# Designing a minibinder for a bacterial PALP domain protein

The target was a bacterial tryptophan synthase beta chain-like PALP domain-containing protein.

Target sequence: MIRIPDAASIAAIRLLRDRTGLVAGGSTGTNLYGALRIVCEMRATGQTGSVVTLLCDAGERYAQSYFDDAWLRDNHLDIDPYRRVIERAFDTGMWVDT

Starting binder: SPPVIKLLVKEFKDEKGNVLHILIIAFSEEEEKKAKKLFKKLEKMVKEGASIEEVKEELKKYAKEYIDINNN

Computed backbone of the complex, before any changes:
């Protein structure tokens, strides 16, 4: 089991919003980041199948601060390395950690 | 160029007003096709009265990895 940093979860929920329009909270971000890594590992080892993750109803709680660049800066949360990891995962299927 | 990994999303509402978004991460054209067929099956189930909990149970049969967050 690997601990996922808050900055990685935030990068994931921002990517989710950008790609789908869905706004979600930190738990969704953590699970999406982990799910993407699993998918890349499955792909690398020739496994088949899909990874499914769920969101609750449309009223899902989220921290609006996670979408506020000034707040992230003030709290020393640098999401860019993690954003690059997940963008590479989508573009290439390869998981290359920070 | 098109992404290698595709994120497919679908919203489902049951008769009680419970809402579920399902995210499927597909890394091949074959997995993308299977995901789209699954979404159509789930839509039919909900149209015929299935609850969100029944949808979740059907997903568990499909998924290699199933991750439920903020579940109800």

All structures and outcomes here were predicted by computer, and none has been tested in an experiment.

1. The first swap was E65Y, in the binder's third strand, where Glu65 touched target Val51 and made backbone hydrogen bonds to Ser50 and Val52. According to the prediction, the variant bound about as well as the starting design, which stayed the best design so far. Tyrosine kept those contacts and reached target Ile38 and Met42, without a clear benefit.

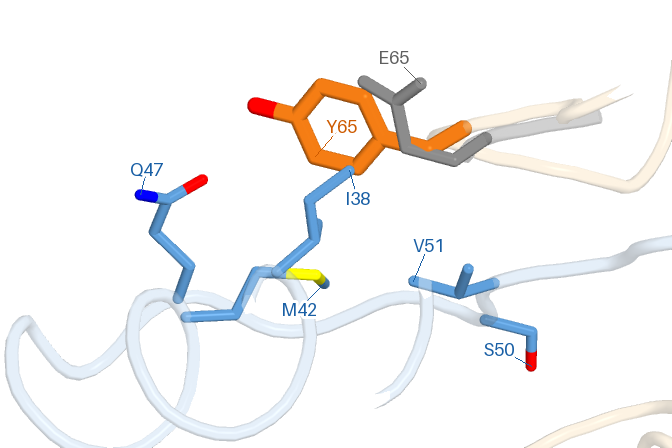
E65Y near target Ile38, Met42 and Val51, with the old side chain gray, the new one orange and target residues blue. The close-ups each come from a single predicted structure, whose polar contacts are dashed; only those that persist from model to model count as bonds in the text.

2. K56D changed a lysine in the binder's second helix that rested against target Leu54. Relative to the best design so far, predicted binding deteriorated. Aspartate hardly reached Leu54, probably because it lacks the long hydrocarbon stretch that lets lysine lie against a leucine.

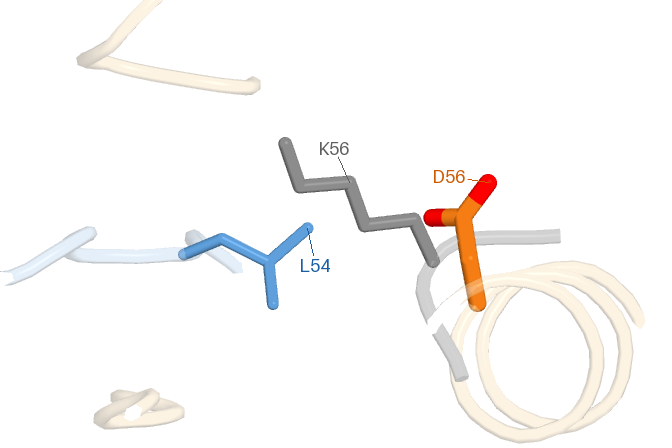
K56D beside target Leu54.

3. I5K altered the binder's N-terminal loop, where Ile5 sat against target Val39, Phe90 and Gly93 and shared a backbone hydrogen bond with Phe90. Carrying this swap, the binder was severely impaired in predicted binding. Lysine only grazed Phe90, and binder Val4 lost target Arg43, Asp91 and Thr92. A charge in this hydrophobic patch likely loosened the loop.

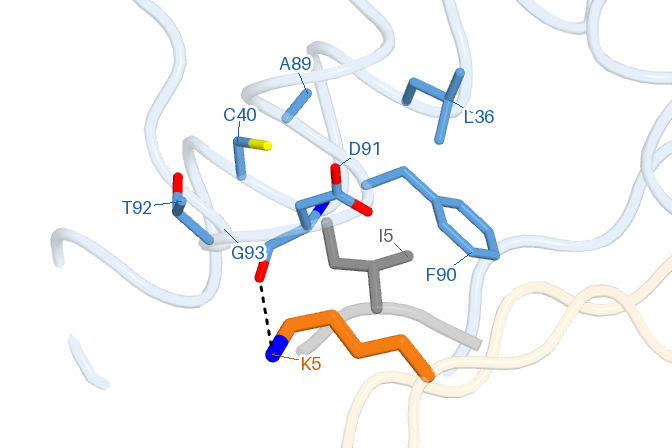
I5K with target Leu36, Cys40, Phe90 and Gly93.

4. I24L swapped an isoleucine in the binder's second strand that only brushed target Ser50, Val51 and Val52. Against the best design so far, it was computed to be equivalent. Leucine settled against Ser50 and Val52, but binder Glu65 lost its backbone bond to Ser50, perhaps offsetting the gain.

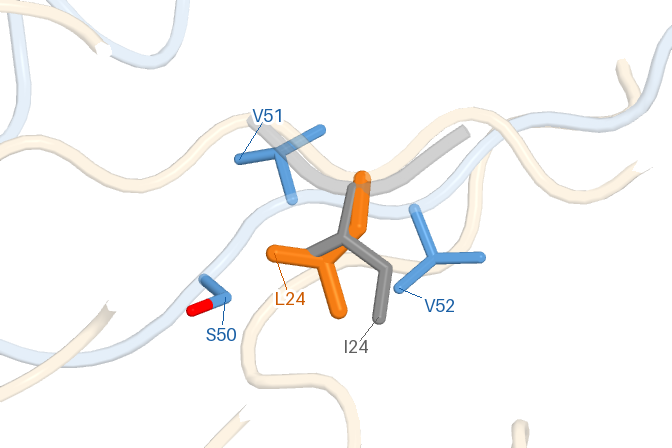
I24L alongside target Ser50, Val51 and Val52.

5. I25N replaced the next binder residue, which touched target Ala35, Leu36 and Val39 and paired with the backbone of Val51. The variant was predicted to bind much like the best design so far. Asparagine kept only Val39 and the backbone bond, suggesting that strand pairing mattered more here than side-chain packing.

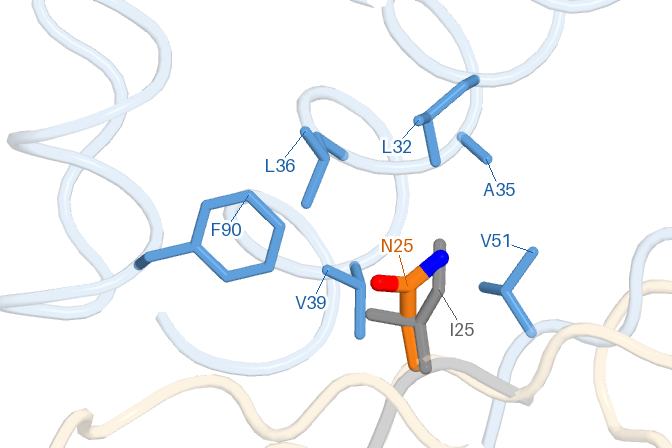
I25N with target Ala35, Leu36, Val39 and Val51.

6. This step combined L23V and Y62M. Binder Leu23, in the second strand, touched target Leu16, Thr53 and Leu55 and paired with Thr53; binder Tyr62, in the second helix, hydrogen-bonded to target Ser50 and touched Val52. Modelled binding remained about the same, and neither swap was kept. Val23 paired with target Leu54 instead, and Met62 had no lasting contact. Gains elsewhere, including a hydrogen bond from binder Asn70 to target Asn31, may have compensated.

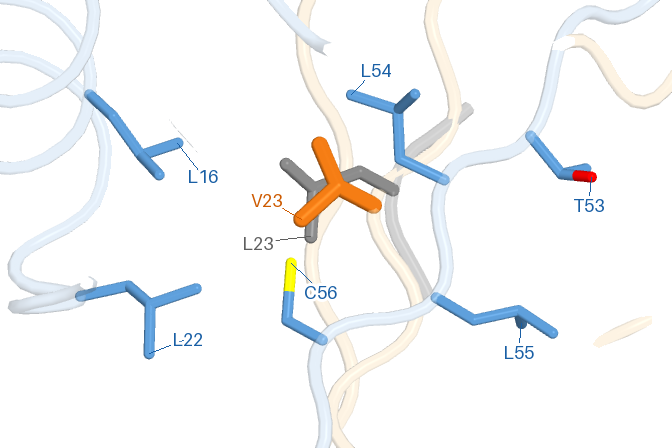
L23V near target Leu16, Thr53, Leu54 and Leu55.

7. I25M returned to the binder isoleucine facing target Ala35, Leu36 and Val39. With methionine there, the binder was essentially unchanged in predicted binding. The longer side chain kept those contacts and added target Leu32. Like asparagine, it preserved the backbone bond to target Val51, again suggesting a tolerant position.

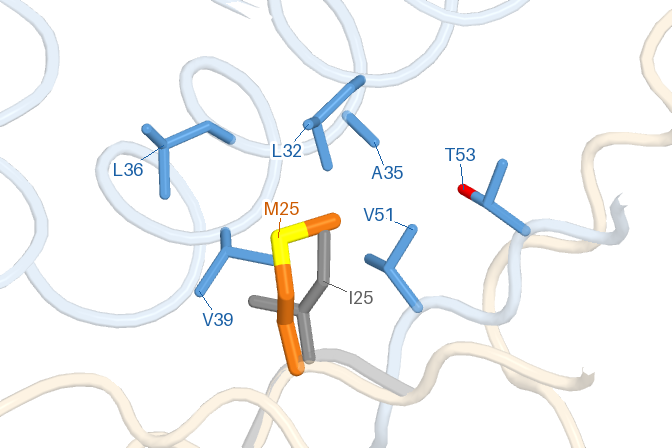
I25M among target Leu32, Ala35, Leu36 and Val39.

8. F27Y and Y62F came together. Binder Phe27, in a loop, touched target Val39, Met42, Arg43 and Thr48, while binder Tyr62 lay against target Ser50 and Val52, hydrogen-bonding to the serine. Versus the best design so far, predicted binding was stronger, and both swaps were carried forward. Tyr27 held Val39 and Arg43 and hydrogen-bonded to the backbone of target Gln47; Phe62 kept its packing without the hydrogen bond. A hydroxyl may be more useful at position 27, but neither swap was tested alone.

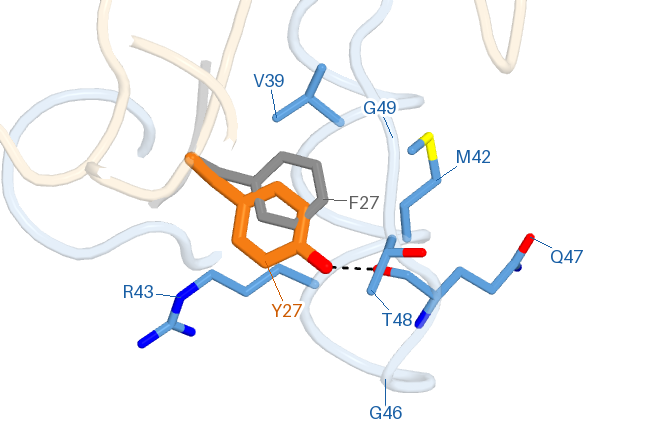
F27Y with target Val39, Met42, Arg43 and Gln47.

9. H21K changed a histidine in the binder's second strand that touched target Leu22 and Leu55 and paired with the Leu55 backbone. According to the prediction, the variant bound worse than the best design so far. Lysine kept Leu55 and formed a salt bridge with target Asp57, but lost Leu22. The charge pair apparently could not replace the ring's packing.

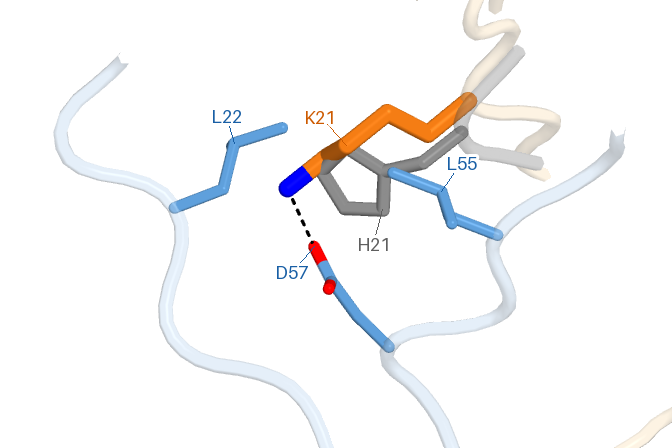
H21K with target Leu22, Leu55 and Asp57.

10. L7E and Y66F altered the binder's first and third strands, where Leu7 touched target Phe90 and Tyr66 touched target Val52. Computed binding deteriorated. Glu7 retained Phe90, reached target Thr20 and formed a salt bridge with target Arg19, while Phe66 added target Leu54. Placing a charge beside Phe90 may have been costly, and binder His21 also lost target Leu22, but neither swap can be singled out.

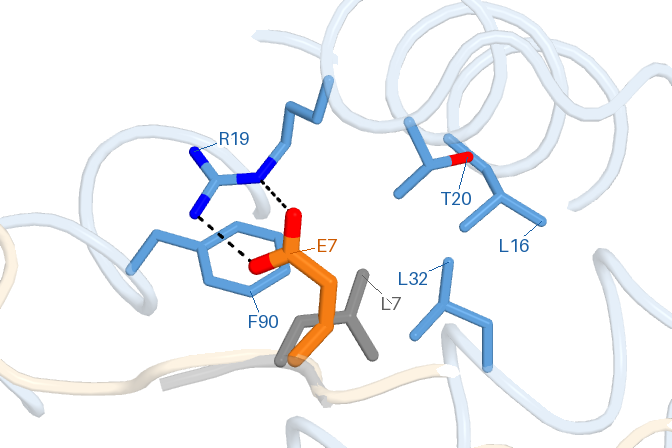
L7E near target Arg19, Thr20 and Phe90.

11. H21A removed the binder ring that lay against target Leu22 and Leu55. Carrying alanine, the binder was impaired in modelled binding. The Leu55 contact and backbone bond survived, but Leu22 was lost, as with lysine, pointing to that contact as the likely cause.

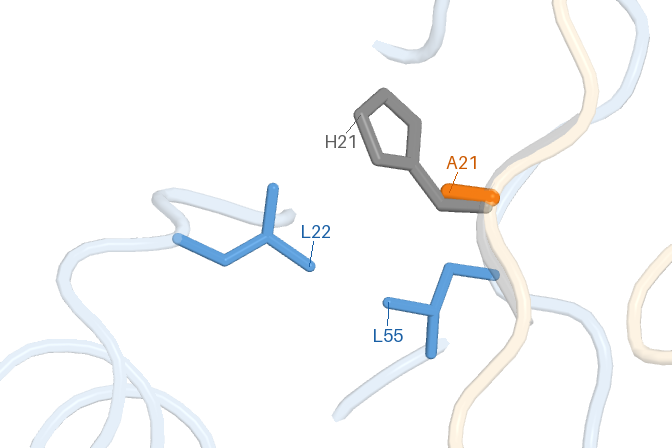
H21A beside target Leu22 and Leu55.

12. V9G and F62A changed binder Val9, a first-strand residue touching target Thr20, and binder Phe62, which covered target Ser50 and Val52. Against the best design so far, the pair was predicted to be far weaker. Neither new residue held on to the target, and binder His21 switched its backbone bond from target Leu55 to Cys56. Lost packing and glycine's poor fit in strands could both have contributed.

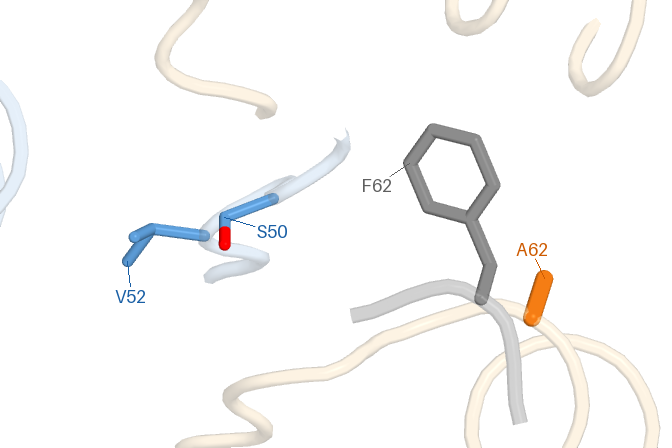
F62A with target Ser50 and Val52.

13. E65Y was tried on the design carrying Tyr27 and Phe62, where binder Glu65 touched target Ile38 and Val51 and paired with Val52. The variant was predicted to bind better and became the best design so far. Tyr65 kept those contacts, and both it and binder Tyr27 gained target Met42. An aromatic ring plausibly suits this nonpolar patch, although similar contacts brought no benefit in step 1, so they do not fully explain the difference.

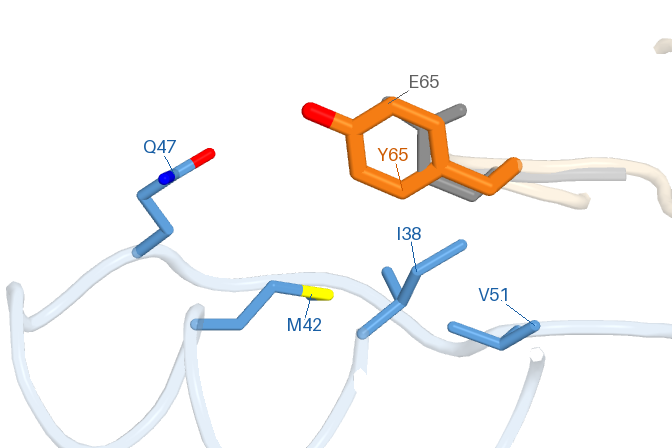
E65Y with target Ile38, Met42, Gln47 and Val51.

14. I24Q was paired with I67V. Binder Ile24 touched target Val52; binder Ile67, in the third strand, touched target Asn31, Ala35, Ile38 and Val51, with backbone bonds to Val52 and Thr53. Relative to the best design so far, expected binding declined. The binder shifted, with Gln24 meeting target Val51 and Val67 pairing with target Thr53 and Leu55. Either swap, or both, may have unsettled the strand alignment.

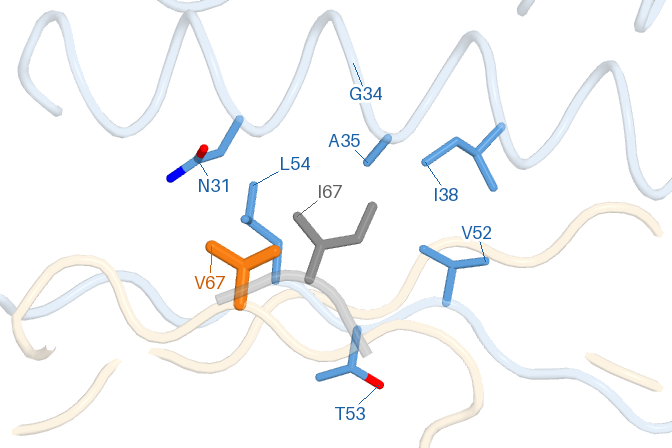
I67V near target Asn31, Ala35, Ile38, Thr53 and Leu54.

15. H21K was repeated with Tyr65 in place, again replacing the binder histidine that touched target Leu22 and Leu55. With this swap, the binder was greatly impaired in predicted binding. Lysine kept the backbone bond and formed the salt bridge to target Asp57, but no longer nestled against either leucine, which may explain the larger drop.

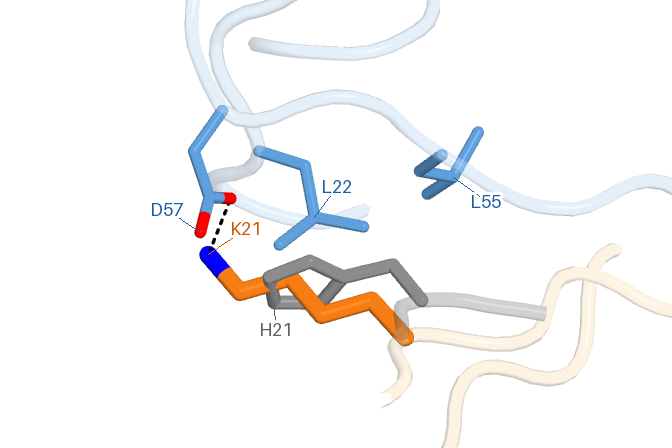
H21K alongside target Leu22, Leu55 and Asp57.

16. A26N changed an alanine in the binder's second strand that scarcely reached target Val39 and Ser50. Versus the best design so far, computed binding was stronger, and the swap was kept. Asparagine lay against Ser50 and hydrogen-bonded to it. Giving the serine a polar partner probably outweighed losses elsewhere, including binder Glu31's bond to the backbone of target Gly49.

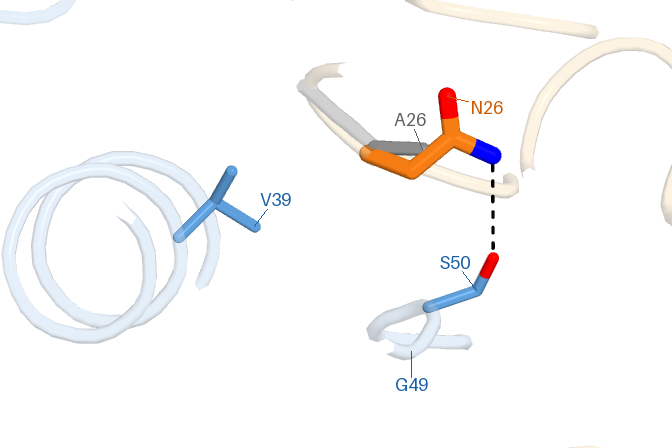
A26N with target Val39, Gly49 and Ser50.

17. F62I replaced the ring in the binder's second helix, which now rested on target Ser50. The prediction had this variant binding worse than the best design so far. Isoleucine made no stable contact, suggesting that an aromatic ring spans this gap better. Methionine had also lost contact in step 6 without a net penalty, but alongside another swap and a rearranged interface.

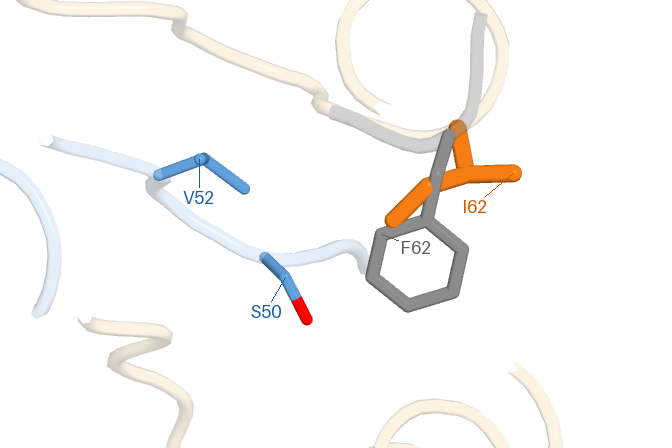
F62I beside target Ser50 and Val52.

The best design overall came from step 16. It carried A26N, F27Y, Y62F and E65Y and was predicted to bind far better than the start, with a confidently modelled interface.

Final binder: SPPVIKLLVKEFKDEKGNVLHILIINYSEEEEKKAKKLFKKLEKMVKEGASIEEVKEELKKFAKYYIDINNN

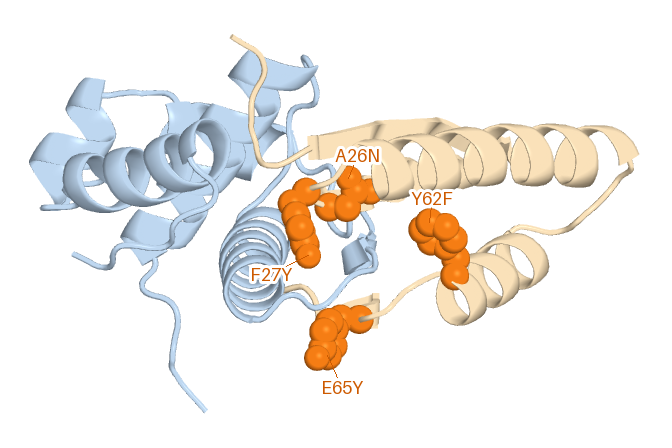
The final complex, with the target pale blue, the binder pale orange and side chains that differ from the start as orange spheres.

The predictions favor a binder whose second and third strands hydrogen-bond to the target backbone from Ser50 to Leu55, through binder positions 21, 23, 25, 65 and 67. Around that pairing, they favor a hydrophobic residue at binder position 5 against target Val39 and Phe90, and histidine at 21 against target Leu22 and Leu55. The preferred binder also has asparagine at 26 for target Ser50, tyrosines at 27 and 65 around target Met42, and an aromatic ring at 62. Position 25 is forgiving, and 24 accepts leucine.

They argue against lysine at binder position 5, aspartate in place of the long lysine at 56, isoleucine at 62, and shrinking His21 or trading its packing for a salt bridge. The pairs L7E with Y66F, V9G with F62A, and I24Q with I67V are also best avoided. Overall, the predictions favor adding polar contacts while preserving the strand alignment and the main hydrophobic contacts.